Side-chain swaps in a minibinder against NapD

The target was the chaperone NapD from Deferribacterales, or possibly one domain of it.

Target sequence: MIFTGSIINFEDGKKEAALEVLKTCPQIEVHTFSEDGRSAVVSIETEDSKELEAITDRLKKESSIKDIAHHYMYFGEETEKLLSESAQSPELGEFFKSARTKNGKAV

The starting design was a helical minibinder of 84 residues.

Starting sequence: SNLKKEMKEEGKKMATIVLKAEIDGKDLETVKDELKEQALKGAEVLKKMGGEDADILYNYAMSLINSDDVDDIIDVMVVMHAAQ

Structure prediction before any mutation:
Amino acid sequence: MIFTGSIINFEDGKKEAALEVLKTCPQIEVHTFSEDGRSAVVSIETEDSKELEAITDRLKKESSIKDIAHHYMYFGEETEKLLSESAQSPELGEFFKSARTKNGKAV
Amino acid sequence: SNLKKEMKEEGKKMATIVLKAEIDGKDLETVKDELKEQALKGAEVLKKMGGEDADILYNYAMSLINSDDVDDIIDVMVVMHAAQ
């Protein structure tokens, strides 16, 4: 399971059309908009990276959507494993630094 | 089940605060207090979950929050995700 926090930029004047597209994606939740209304903050929940890539590619092809950028990505299975190992270690901070690298921001 | 859902929702609220500030061109320091308040809510859920693993995660989350460093406070999202 992958949890992604993302920004979707709408084509100019296409906010409502973009929102209709996003409603067709049960994996996507719209949380808020930029002050100028040109962008949305969304969360995307997928089973794996292939599903995330497929949704991303689909959205990039929509005429109402200018761009999508993923900012936070969390990999449930790998994070759970790292924490299970870290919970048995006195150097917890070192382990979370490693997990942060895997769950960090997209550049 | 309900606690895992609550954890997910609190994590989404933290990510939303960060990304909203970014798309509005605001410095993260301007939203640090809001992030800290939200991170404390996430830590409360960790405490409710209970058990040795959740208590370890709670203590670590509180150390991040108490650092008063916005980058550390944002890292509470990693701790919250790990508890799911």

The site centred on a face of the target's β-strands, which offered hydrophobic residues such as F3, I7, V41 and Y72 alongside H31, H71 and the acidic E29 and E45. The binder's first helix lay across this face, while its third and fourth helices reached a later stretch of the target that included L83 and F96. Every structure and binding outcome described here was predicted by computation, and none was measured. Each trial made one or two swaps in the working design, meaning the best design up to that point.

Trial 1. The H81V variant of the binder was predicted to keep about the same affinity. In the binder's fourth helix, H81 had rested against the target's F3, Y74, G76 and T79 and formed a hydrogen bond to the G76 backbone. The shorter, nonpolar valine retained only Y74. Since that loss made so little difference, the histidine's hydrogen bond was probably worth little, perhaps because a polar ring pays a price for leaving water. The swap was not kept.

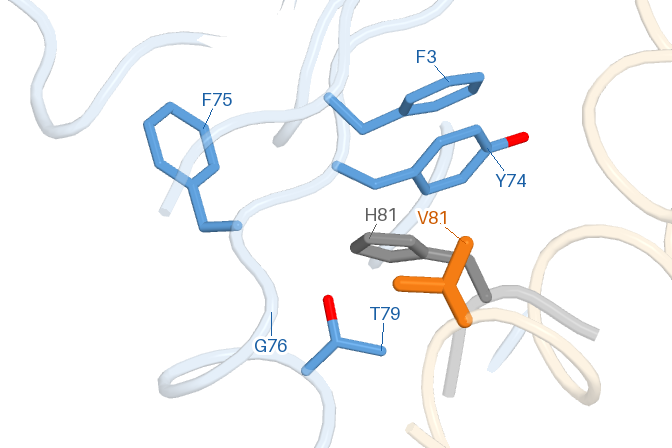
H81V beside the target's F3, Y74, G76 and T79, with the old side chain in gray, the new one in orange and target residues in blue. Only one of the repeated predictions is pictured each time, with dashes for its possible hydrogen bonds; a bond that most other predictions lack is treated as absent in the text.

Trial 2. With V78A and H81M together, both in the fourth helix, the binder's predicted affinity rose sharply. V78 had only grazed the target's Y74, F96 and A99, and alanine still brushed Y74 and F96. M81 gave up the histidine's contacts with target G76 and T79 but lay against both F3 and Y74, where valine had reached only Y74. A long, flexible, nonpolar side chain may suit these aromatic rings, and the smaller alanine may have let the helix settle. Neither swap was tested alone, so the credit belonged to the pair, and both entered the working design.

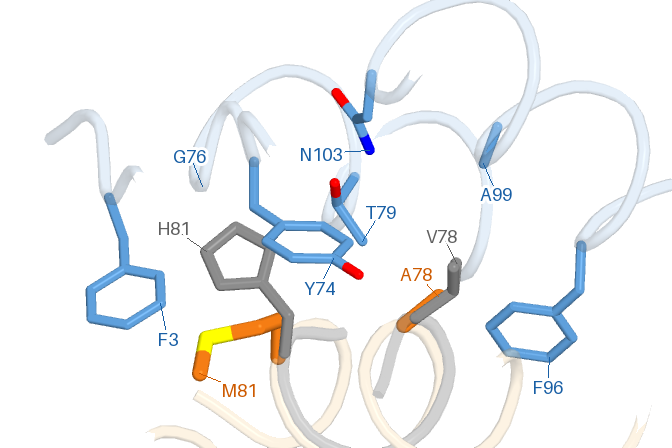
H81M and V78A with the target's F3, Y74, T79 and F96.

Trial 3. Y60E: no real change in predicted binding. The tyrosine, in the binder's third helix, had leaned on the target's G93 and F96, and glutamate held on to F96 alone. Elsewhere, binder K12 gained contact with target S43, binder M77 reached target Y74, and binder D71 formed a backbone hydrogen bond with target R100. Either the aromatic ring contributed little or these gains offset its removal. The working design kept Y60.

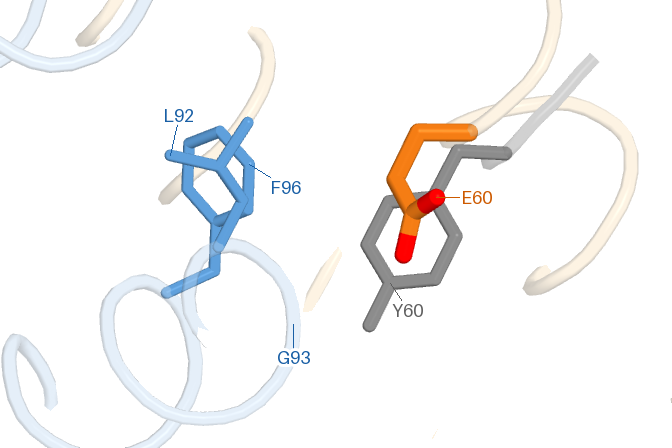
Y60E near the target's L92, G93 and F96.

Trial 4. The L19V variant was predicted to lose a great deal of affinity. From the binder's first helix, L19 had nestled among the target's G5, S6, I7, V41, H71 and Y72. Valine no longer reached G5, S6 or H71, and binder T16 also lost touch with target T32. A glycine in a strand leaves a hollow for a partner to fill, and leucine apparently had the reach to fill this one. Valine is also less comfortable in a helix, which may have added to the cost. Leucine stayed.

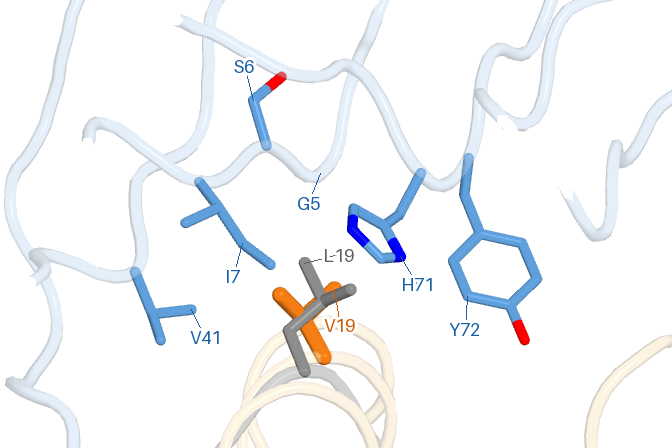
L19V among the target's G5, S6, I7, V41, H71 and Y72.

Trial 5. When the binder was modified through I23S, its computed affinity fell. One helical turn beyond L19, I23 had sat against the target's I7 and S34, whereas serine made only glancing contact with them. The small polar side chain probably left target I7 without a close hydrophobic partner, and the swap was dropped.

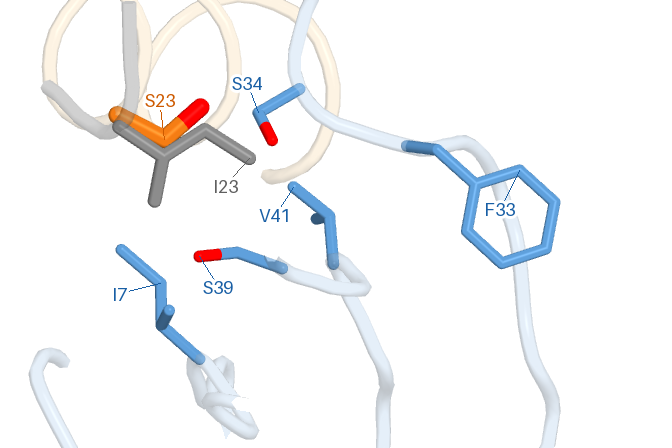
I23S near the target's I7, S34 and S39.

Trial 6. L57F: a worse binder, by prediction. L57, in the third helix, had touched both L83 and F96 of the target, but phenylalanine kept only L83. Both side chains are hydrophobic, so shape was the likelier cause, with a rigid, flat ring fitting this spot less well than a branched chain. The working design retained L57.

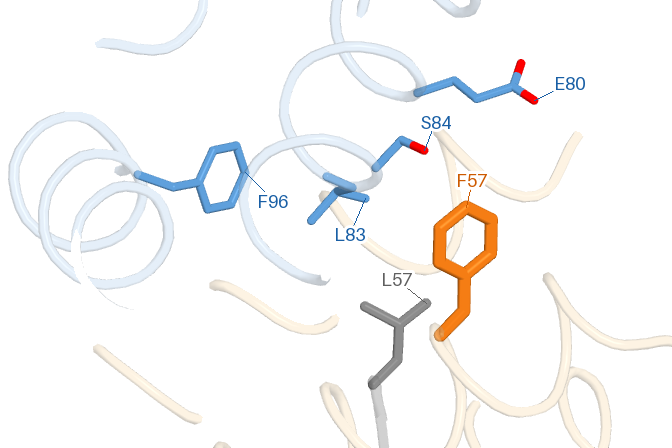
L57F with the target's L83 and F96.

Trial 7. The I23K variant lost affinity in the model. Lysine preserved the isoleucine's contact with target I7, exchanged S34 for S39 and added a hydrogen bond to N9, while binder K12 picked up target S43. These new contacts did not make up for the isoleucine. Taken with the serine result, this suggested that position 23 favored a substantial nonpolar side chain over a polar one, short or long. I23 remained.

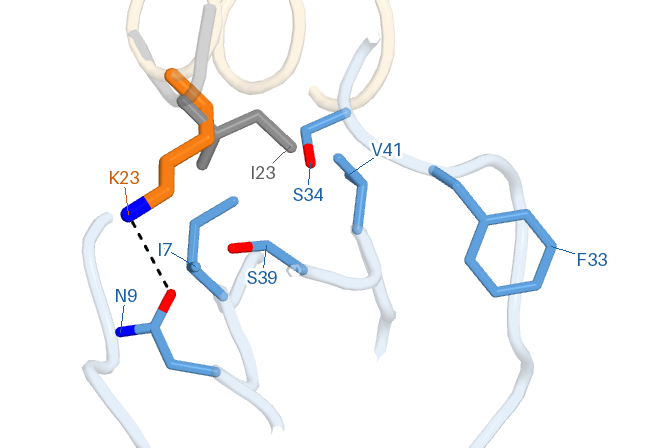
I23K with the target's I7, N9, S34 and S39.

Trial 8. With K20S as its only change, the binder's predicted affinity dropped steeply. K20, in the first helix, had lain along the target's T32 and formed a hydrogen bond to the backbone of F33. Serine lost that bond and merely skimmed target T32 and V41. Lysine's length probably mattered twice over, supplying a hydrocarbon stem for packing and carrying an amino group out to the strand's backbone. The swap was discarded.

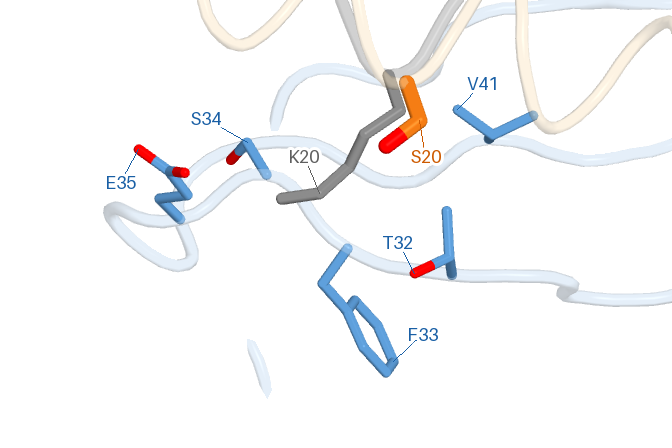
K20S beside the target's T32, F33 and V41.

Trial 9. D71N with V79F: weaker predicted binding. Both positions lay in the binder's fourth helix. D71 had formed a salt bridge with the target's R100, which the neutral asparagine only brushed. F79 kept the valine's contact with target F96 and added L83, but binder L57 lost L83 and binder A82 lost F96. The larger ring may have crowded out its neighbours, though its effect could not be separated from that of the missing salt bridge. Neither swap was kept.

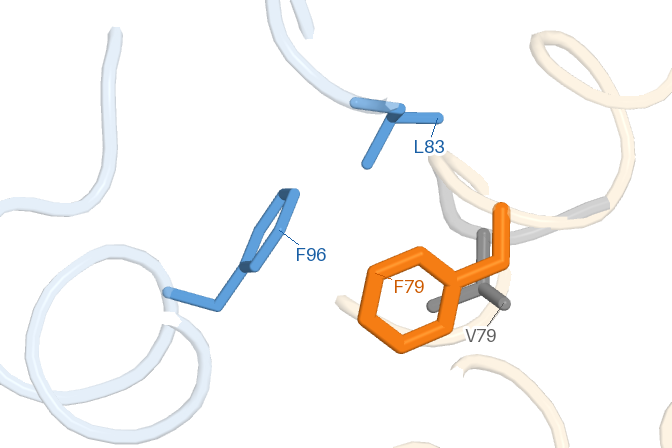
V79F with the target's L83 and F96.

Trial 10. The A15M variant was predicted to gain affinity. A15, in the first helix, had made no lasting contact with the target, whereas methionine extended to the target's G5, H31 and S43. Binder K12 also gained a salt bridge with target E45, and binder M77 came to rest on target Y74. The methionine seemed to fill unused space over the strands, next to the hollow occupied by binder L19. As the only swap in this trial it could take the credit, and it joined V78A and H81M in the working design.

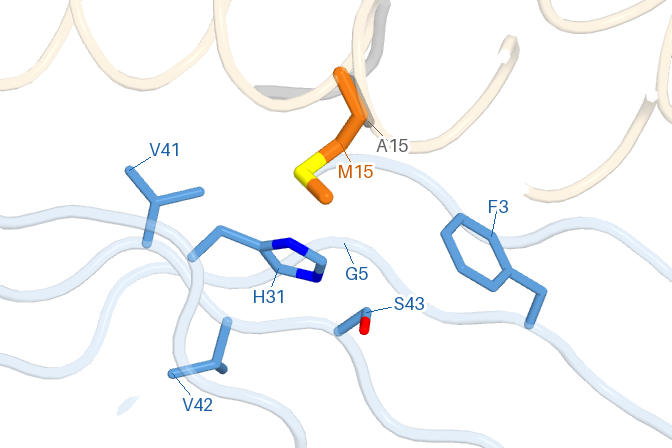
A15M with the target's G5, H31 and S43.

Trial 11. After the swaps L19Y and I56Q, the binder's computed affinity fell a long way. Tyrosine touched the target's G5, I7, V41 and H71 and formed a hydrogen bond to the H71 backbone, but it lost the leucine's contacts with S6 and Y72. Other pairings came apart too: binder V18 with target Y72, binder E22 with target H71, and binder M77 with target Y74. In the third helix, I56 had no stable contact and glutamine only grazed target A87. The tyrosine was therefore the likelier cause, although it was not tested alone. With valine apparently too short and tyrosine perhaps too bulky, position 19 looked closely fitted to leucine. Both swaps were set aside.

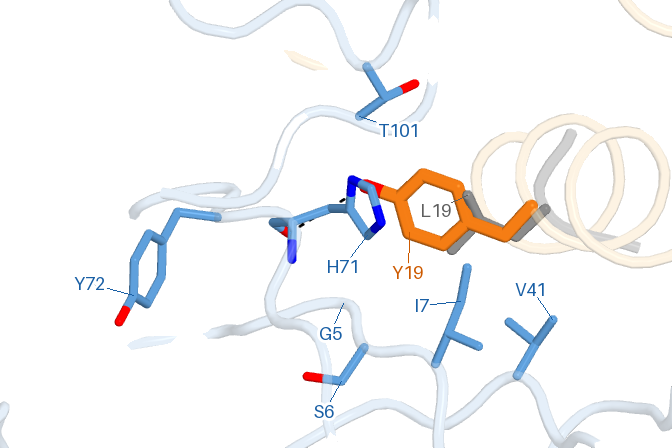
L19Y among the target's G5, S6, I7, V41, H71 and Y72.

Trial 12. K12G with Q84N: a much worse binder in the prediction. K12, in the first helix, had lain against the target's F3 and H31 and formed salt bridges with E29 and E45. Glycine kept none of this, and it also tends to destabilize helices. At the binder's tail, Q84 had no consistent contact and asparagine just brushed target E80. Taking the positive charge away from the acidic patch probably explained much of the loss, though the trial did not isolate it. Neither swap was carried forward.

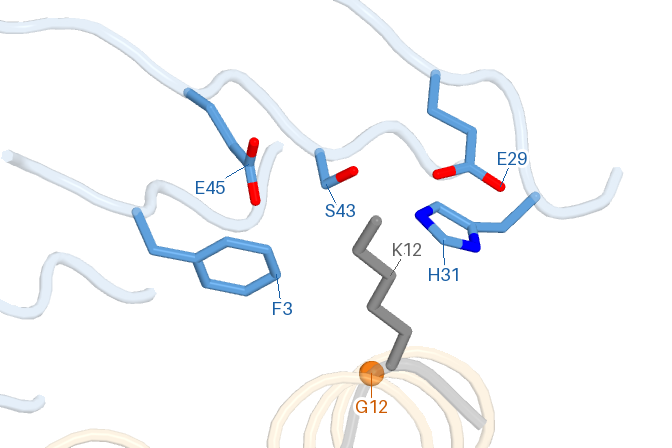
K12G with the target's F3, E29, H31 and E45.

Trial 13. The variant carrying Y60E and D71E was predicted to hold about the same affinity. In the working design as it now stood, neither binder Y60 nor binder D71 touched the target consistently. The new E60 met target G93 and the new E71 met target R100. Binder L19 gained contact with target I7, while binder K12 lost its salt bridge to target E45. These shifts appeared either minor or mutually cancelling, and the working design was unchanged.

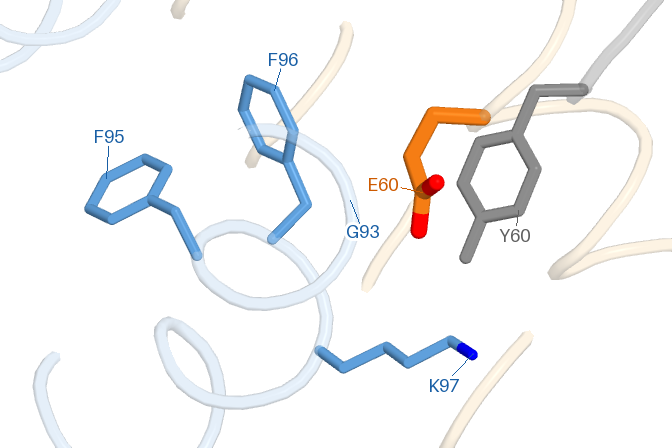
Y60E near the target's G93, F95, F96 and K97.

Trial 14. With E44D and E52K in the binder, its modelled affinity held steady. Position 44, in the second helix, had no lasting contact with the target before or after. At position 52, in the third helix, glutamate had none either, and lysine only skimmed target Q88. Even a reversed charge seemed to matter little this far out on the rim. The swaps were not adopted.

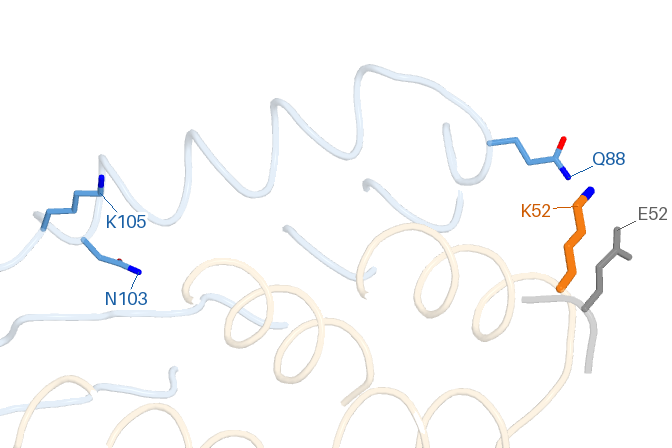
E52K near the target's Q88, N103 and K105.

Trial 15. E37K: essentially unchanged binding, as computed. Neither glutamate nor lysine at this position in the binder's second helix made stable contact with the target. The reversed charge presumably had no partner close enough to attract or repel, and E37 stayed.

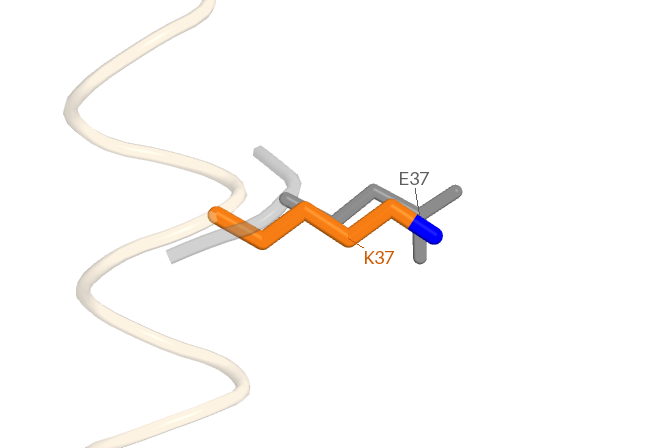
E37K, with no target residue close enough to be drawn.

Trial 16. The variant with E52K and Y60E kept roughly the same predicted affinity. Binder position 52 had no regular contact with the target in either form. E60 touched the target's F96 and formed a hydrogen bond to the G93 backbone, where the tyrosine had made no dependable contact. Once again Y60E brought no clear benefit, perhaps because a hydrogen bond at an exposed edge does little more than replace one with water. Neither swap was retained.

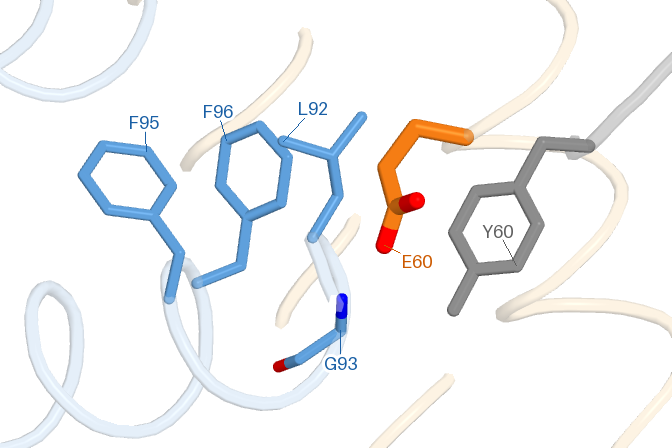
Y60E beside the target's L92, G93, F95 and F96.

Trial 17. When E22N and I56L were introduced, the binder's expected affinity stayed level. E22, in the first helix, had formed a hydrogen bond with the target's H71, while asparagine only brushed H71 and I7. L56 reached target A87, which the isoleucine had not done consistently. Binder Y60 also gained target L92, and binder A82 gained target L83. The added packing may have balanced the lost hydrogen bond, or both may have been unimportant. The working design was left as it was.

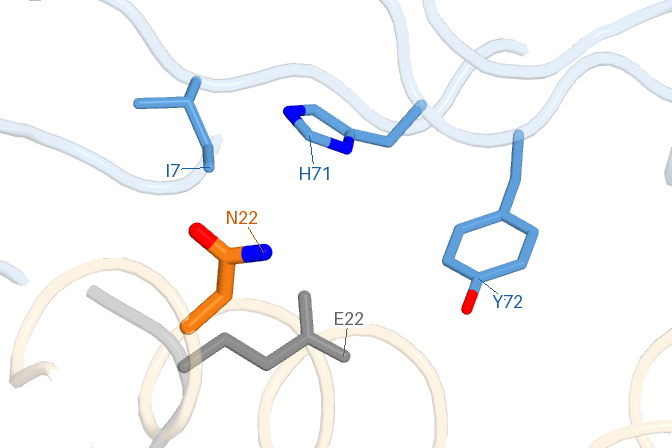
E22N with the target's I7, H71 and Y72.

The best design overall was the one reached in trial 10, carrying A15M, V78A and H81M. It was predicted to bind far better than the starting design, and its interface was modelled with confidence.

Final sequence: SNLKKEMKEEGKKMMTIVLKAEIDGKDLETVKDELKEQALKGAEVLKKMGGEDADILYNYAMSLINSDDVDDIIDVMAVMMAAQ

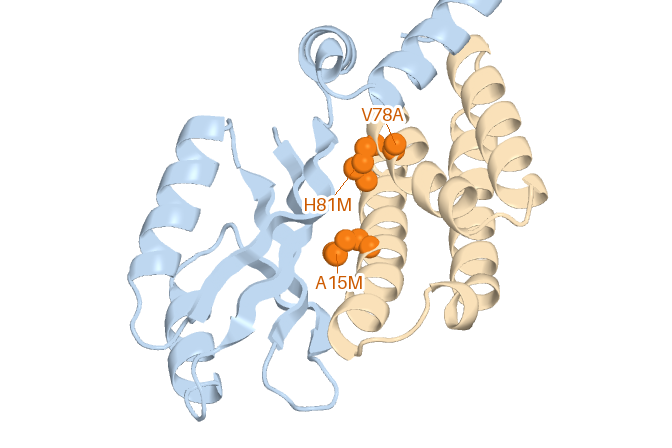
The whole final complex, with the target in pale blue, the binder in pale orange and the side chains that differ from the start as orange spheres.

For this target, the predictions favored a helix fitted closely across the strands, with a distinct job for each side chain. Binder position 19 did best with leucine over the target's G5, V41 and Y72, position 15 with a long nonpolar methionine reaching target G5, H31 and S43, and position 23 with isoleucine against target I7. Lysine was favored at binder position 20, where it reached the target's F33 backbone, and probably at position 12, facing the target's acidic E29 and E45. In the fourth helix, the favored combination was a small alanine at 78 and a methionine at 81, the latter lying on the target's F3 and Y74.

The predictions argued against shortening the side chain at binder position 19 or 20, making position 23 polar, or putting phenylalanine at 57. On the less certain evidence of paired swaps, they also disfavored glycine at 12, tyrosine at 19, and phenylalanine at 79 combined with the loss of the charge at 71. The swaps tried at binder positions 37, 44, 52 and 60 made little predicted difference, even when they added contacts, while the gains came where nonpolar side chains were refitted against the target's strands.